Reshaping a helical minibinder against an XRE family regulator

The target is an XRE family transcriptional regulator from Bacilli, or possibly one domain of it: MLRITLAAARVNVGMKQEEAAEALSAILGEKVTRQKVAYYEQHPDDTPIKFANAFSKIYNISRDNIFFNCESTLSYTIKNRREVS

The starting design is a 94-residue minibinder: MSALDSFSAEDVRKLLSIAREIAELRKAGALEGNPEGEEIIDQFLDEYFKLLGERQPEKPKRYLEILDEADEEGEEKVDAEKIKIIESALAELQ

A model of the two together, with the target as the first chain:
């Protein structure tokens, strides 16, 4: 399964980090700063599942095709529901 | 926990170099309301949060929540909180 980074997914849809933060804010109904987008791109394993889902929506790409090295919360949730990979 | 315990000398020098540029712009009155000033502030924060996330991920999580809350109040509040974070970081690095 081909996976790309969060930064690559953003660039593929032609968004700057500020634009991604605005799109996330709209879809989540809460303020998201550009700094949070930059942080998740640098530390994808800290990305909460709600943000992973939101990134998938705004970048129009399956969550399974984005690299999240998340051994904590996201991995636990996936194991409980049935995983793919 | 002190950032000095987690950062290499090279990383500290990089952060301090960016901080020097910020201080020079601030002294010249060119930091606030200036795109160059806003960009260099963001450069410091992006680098600082990246390094913190490698060893002290709870710190950037806290700072990011502070910035999100400030953003609900307006751009001026976000800018003020960014400066506070930078000043706190410099106090620990020195």
């Amino acid at each position: 399964m081909l996976r790309i980074t969060l930064a690559a997914a953003r660039v593929n849809v032609g968004m700057k980090q500020e634009e991604a933060a605005e799109a996330l804010s709209a879809i989540l109904g809460e303020k998201v700063t550009r700094q949070k987008v930059a942080y998740y791109e640098q530390h994808p394993d800290d990305t909460p599942i709600k943000f992973a889902n939101a990134f998938s929506k705004i970048y129009n790409i399956s969550r399974d095709n984005i690299f999240f090295n998340c051994e904590s919360t996201l991995s636990y949730t996936i194991k409980n529901r049935r995983e793919v990979s | 926990m002190s950032a000095l315990d987690s950062f290499s000398a090279e990383d500290v020098r990089k952060l301090l170099s960016i901080a020097r540029e910020i201080a020079e712009l601030r002294k010249a009155g060119a930091l606030e309301g200036n795109p160059e000033g806003e960009e260099i502030i963001d450069q410091f924060l992006d680098e600082y949060f990246k390094l913190l996330g490698e060893r002290q991920p709870e710190k950037p999580k806290r700072y990011l929540e502070i910035l999100d809350e400030a953003d609900e109040e307006g751009e001026e509040k976000v800018d003020a909180e960014k400066i506070k974070i930078i000043e706190s970081a410099l106090a620990e690095l020195q």

The site on the target comprises the helical residues Arg34, Gln35, Lys36, Ala38, Tyr39 and Gln42, flanked by the loop residues Lys31, Val32, Thr33, His43 and Asp46. The binder meets it with its second and third helices. All structures and outcomes here are computed predictions, with no experiment behind them. Each candidate is built on the template, the best design so far, and compared with it.

The first candidate carries G53Q. Gly53, in the binder's second helix, only grazes the target's Tyr39 and His43. The substitution is expected to reduce affinity sharply, and the model cannot place the binder reliably. Glycine probably lets the helix approach the target more closely than a glutamine side chain allows.

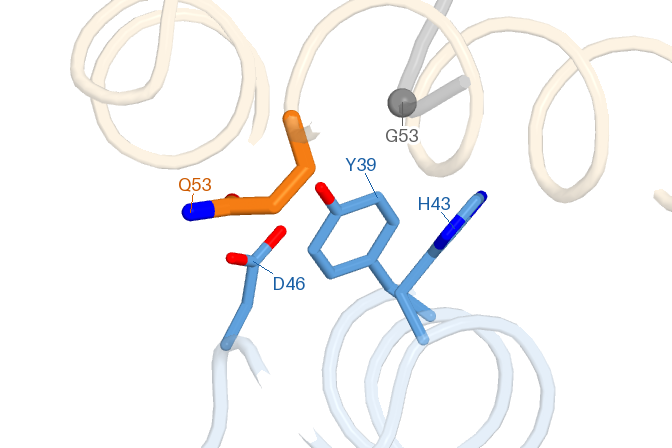
G53Q overlaid on the template's pose near the target's Tyr39, His43 and Asp46, with the old side chain gray, the new one orange and target residues blue. Each close-up shows one of several predicted models, with close polar atoms joined by dashes; the description keeps to bonds found in a majority of the models.

Next, F49M is paired with D71Y. The binder's Phe49, in helix two, rests against the target's Gln35, while Asp71, in helix three, touches Thr33 and forms a salt bridge with Lys31. This candidate underperforms in silico. Met49 merely brushes Tyr39 and His43, and Tyr71 lies against Lys31 and Thr33 without the charge pairing. The binder's Glu65 also loses its salt bridge to Lys36, and Asp68 its hydrogen bonds to Thr33. The thinner polar network may explain the drop, but neither substitution can be blamed alone.

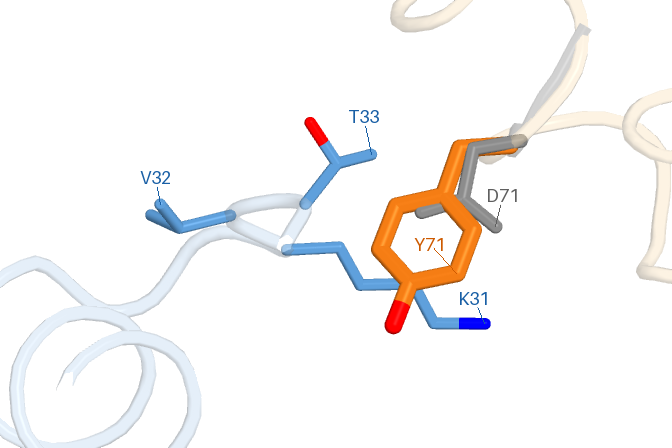
D71Y beside the target's Lys31, Val32 and Thr33, with the old binder overlaid on the new pose.

Another pair combines D42I with D71E. In helix two, the binder's Asp42 forms a salt bridge with the target's Arg34 and a hydrogen bond with Gln35; Asp71 again starts against Lys31 and Thr33. The pair is predicted to bind far worse, and no dependable complex emerges. Isoleucine can make neither of Asp42's polar interactions, which makes it the natural suspect, though the longer glutamate at 71 could contribute.

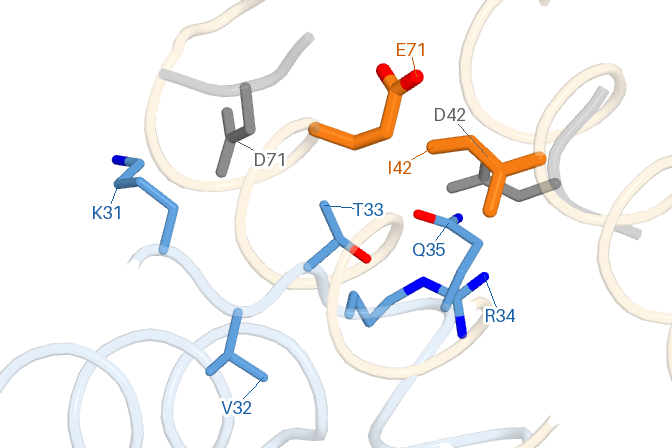
D42I and D71E overlaid on the template's pose, along the target's Lys31 through Gln35.

E72F replaces a glutamate in the binder's third helix that leans on the target's Lys31. Predicted affinity falls steeply, and the binder's placement becomes uncertain. An aromatic ring may be a poor substitute for an acid beside this lysine, although so modest a contact does not fully explain the loss.

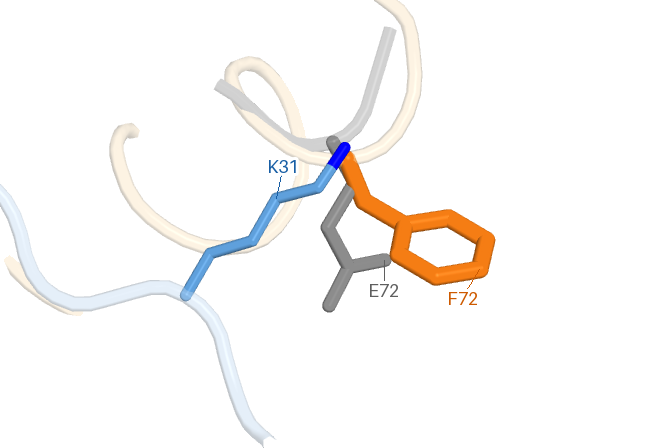
E72F next to the target's Lys31.

With P60V, the change is to a proline early in the binder's third helix that sits against the target's Tyr39. This substitution is expected to enhance affinity, and the candidate becomes the template. Val60 keeps the Tyr39 contact, while the salt bridge from the binder's Glu65 to Lys36 disappears. Valine may fit the ring more snugly or give the backbone more freedom; the contacts alone do not show why it helps.

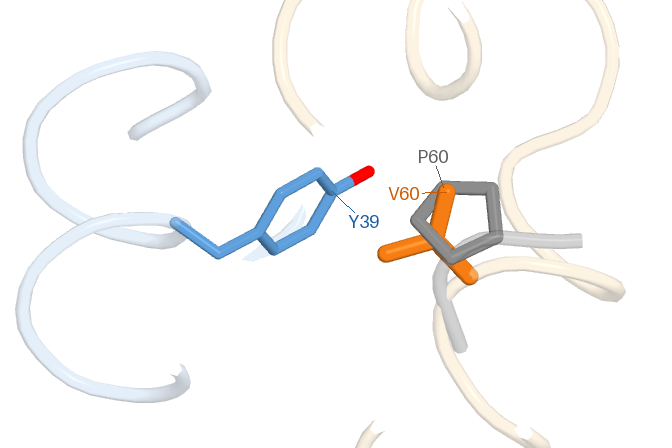
P60V against the target's Tyr39.

One turn along the same helix comes L64Y. The binder's Leu64 nestles among the target's Gln35, Lys36 and Tyr39. The candidate underperforms badly in silico, with no trustworthy binding arrangement. Tyrosine is probably too large and rigid for the space leucine fills.

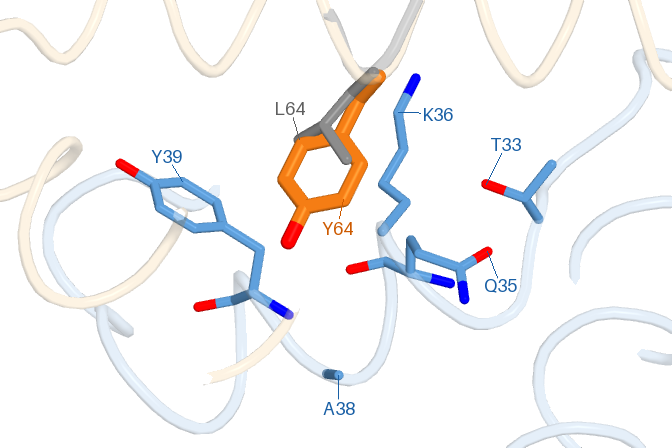
L64Y overlaid on the template's pose among the target's Thr33, Gln35, Lys36, Ala38 and Tyr39.

S2N alters the binder's N-terminal loop, where Ser2 has no lasting contact with the target. Predicted binding is about the same, so the template stays. Asn2 is equally detached. The binder's Lys61 now touches the target's Asp46, but with no evident benefit.

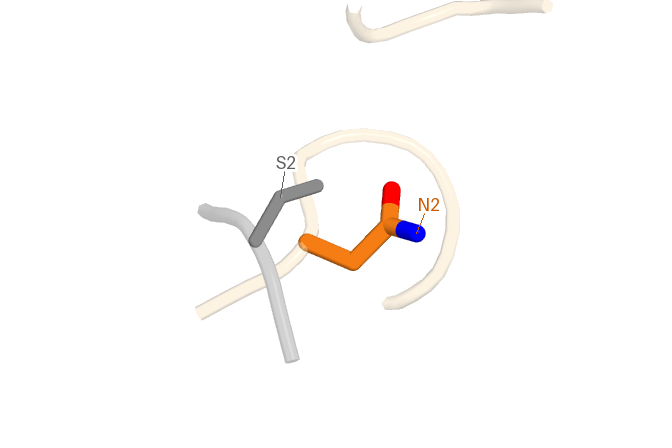
S2N, with no target residue close enough to draw.

L64V returns to the binder leucine that spans the target's Gln35, Lys36 and Tyr39. The result is predicted to bind much worse. Val64 still reaches Gln35 and Lys36 but misses Tyr39. The binder's Lys61 picks up Tyr39 and a salt bridge to the target's Asp46, while its Lys50 and Glu54 lose their hold on the Gln42 and His43 patch. The shorter side chain seems to let the binder shift. Taken with the tyrosine result, this suggests a space closely matched to leucine.

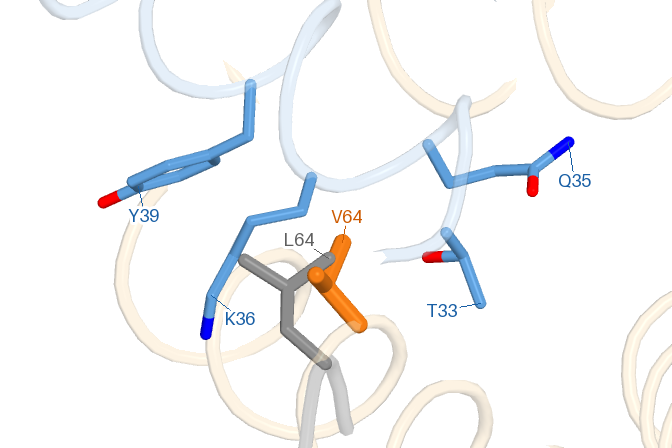
L64V among the target's Thr33, Gln35, Lys36 and Tyr39.

F49L changes the binder phenylalanine resting on the target's Gln35, this time with no accompanying substitution. Affinity is expected to hold steady, and the template keeps Phe49. Leu49 gives up Gln35 and only skims Tyr39, so the ring's contact appears dispensable.

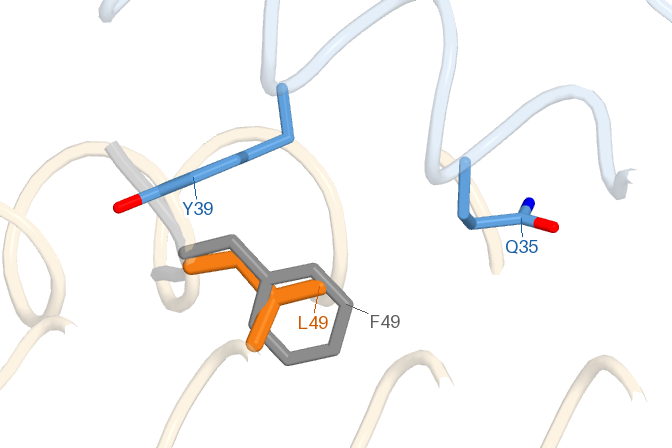
F49L near the target's Gln35 and Tyr39.

In helix three, D68Y replaces a binder aspartate that hydrogen-bonds to the target's Thr33, including its backbone, and forms a salt bridge with Lys36. The substitution is expected to reduce affinity severely, and the model finds no convincing way to seat the binder. A compact carboxylate can accept hydrogen bonds while pairing with a positive charge, a combination that bulky, neutral tyrosine is unlikely to reproduce.

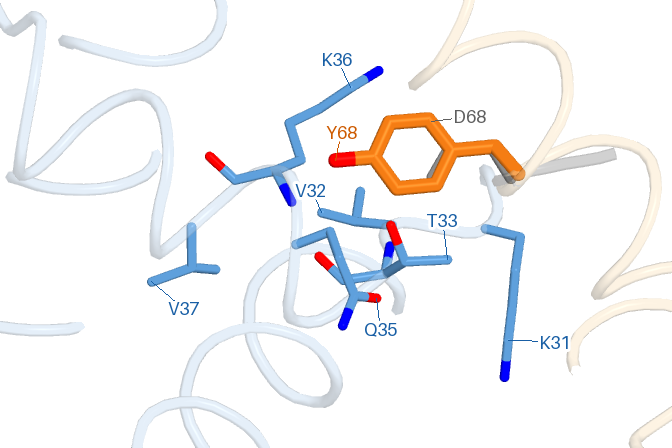
D68Y overlaid on the template's pose near the target's Lys31, Val32, Thr33, Gln35, Lys36 and Val37.

K50S and K61H arrive together. The binder's Lys50, in helix two, touches the target's Gln42 and makes a backbone hydrogen bond with His43, while Lys61, in helix three, has no consistent partner. The candidate outperforms the template in silico and replaces it. Ser50 preserves the contacts of Lys50, and His61 settles against the target's Asp46 and hydrogen-bonds to it. That new bond is a plausible source of the gain, as is shedding positive charge near a lysine-rich site, but the substitutions are not tested separately.

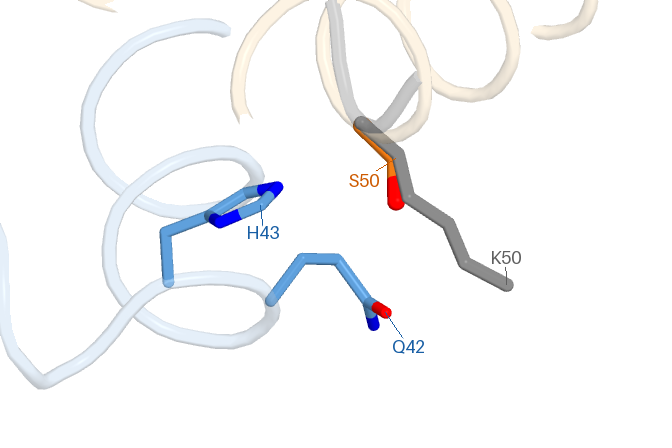
K50S beside the target's Gln42 and His43.

S2N is then tried on this template, where the binder's Ser2 still has no regular target contact. It is predicted to bind about equally well and is not kept. Asn2 likewise finds no partner.

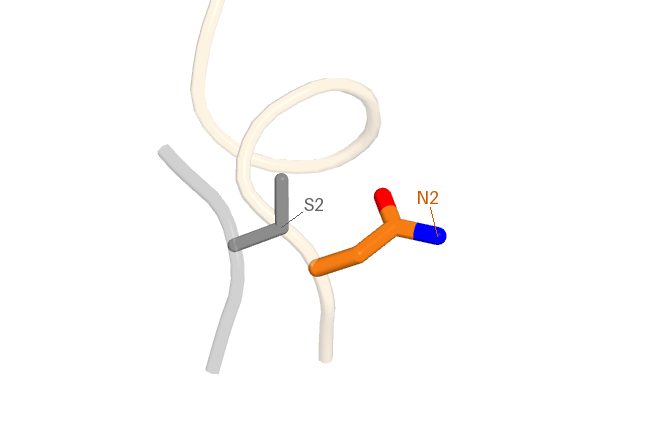
S2N, with no target residue within drawing range.

Next door, A3S swaps a binder loop alanine that also stays clear of the target. Expected affinity is essentially unchanged, as is the template. The added hydroxyl makes no stable contact across the interface.

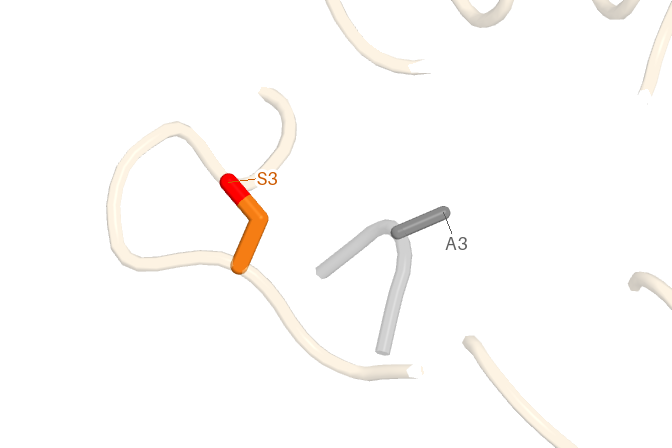
A3S with the old binder overlaid on the new pose and no target residue nearby.

M1S replaces the binder's first residue, a methionine with no persistent target contact. This candidate is predicted to bind better and becomes the template. Ser1 does not engage the target either, so the contacts leave the improvement unexplained.

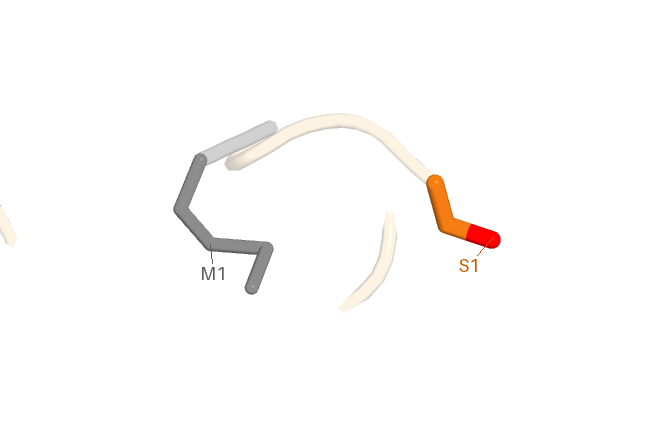
M1S with the old binder overlaid on the new pose and no target residue in range.

G53L revisits the binder glycine that lightly touches the target's Tyr39 and His43. It underperforms by a wide margin in silico, leaving the binder without a credible placement. Since polar glutamine and hydrophobic leucine fare alike, lack of room is the likely problem.

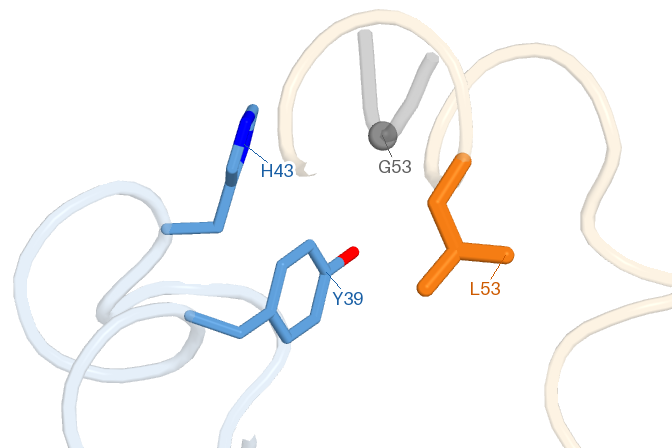
G53L overlaid on the template's pose by the target's Tyr39 and His43.

S2N comes up again, now beside Ser1, with the binder's Ser2 still free of steady target contacts. Predicted affinity hardly moves, and the template stands. Asn2 remains unengaged, consistent with a position outside the interface.

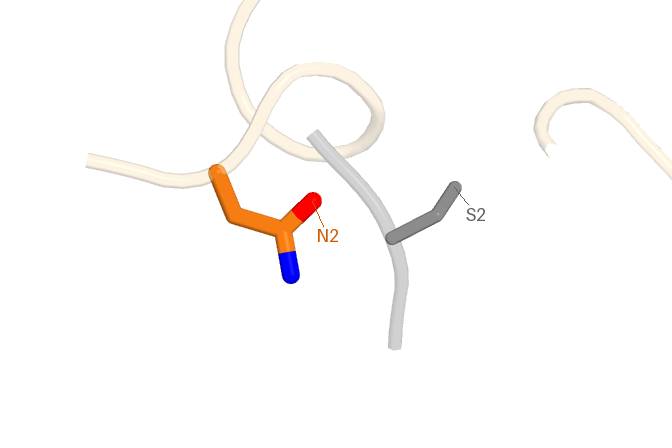
S2N, with no target residue near enough to show.

The best design overall carries M1S, K50S, P60V and K61H, and is predicted to bind far better than the start, with a confidently modelled interface: SSALDSFSAEDVRKLLSIAREIAELRKAGALEGNPEGEEIIDQFLDEYFSLLGERQPEKVHRYLEILDEADEEGEEKVDAEKIKIIESALAELQ

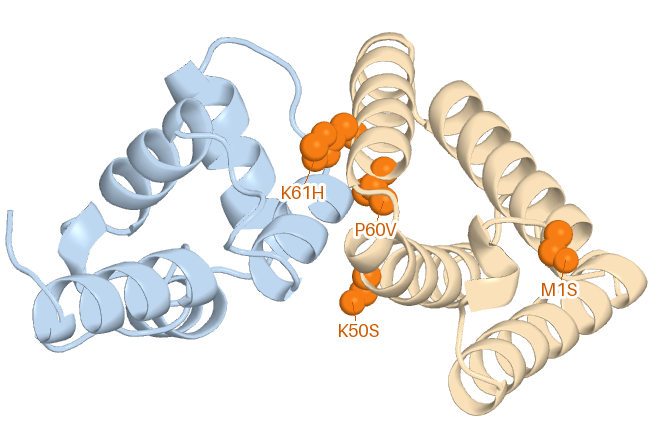
The final complex, with the target pale blue, the binder pale orange and the side chains that differ from the start as orange spheres.

For this target, the predictions favor acidic residues facing the basic stretch from Lys31 to Lys36. The binder's Asp42 and Asp46 pair with the target's Arg34, Asp68 holds Thr33 and Lys36, and Asp71 and Glu72 lie against Lys31. The binder's Glu65 pairs with Lys36 again in the final model, though that bridge appears optional. Beside these acids, the favored hydrophobic core has leucine at binder position 64, Leu67 against the target's Gln35 and valine at 60 against Tyr39, while 49 accepts phenylalanine or leucine.

At the other end of the site, the models favor Ser50 together with His61, which engage the target's Gln42, His43 and Asp46, and they favor keeping glycine at 53. Serine is preferred to methionine at position 1 for no visible reason. The changes to avoid, by these predictions, are adding bulk at 53, making 64 larger or smaller, and trading the interface acids for aromatic or hydrophobic side chains.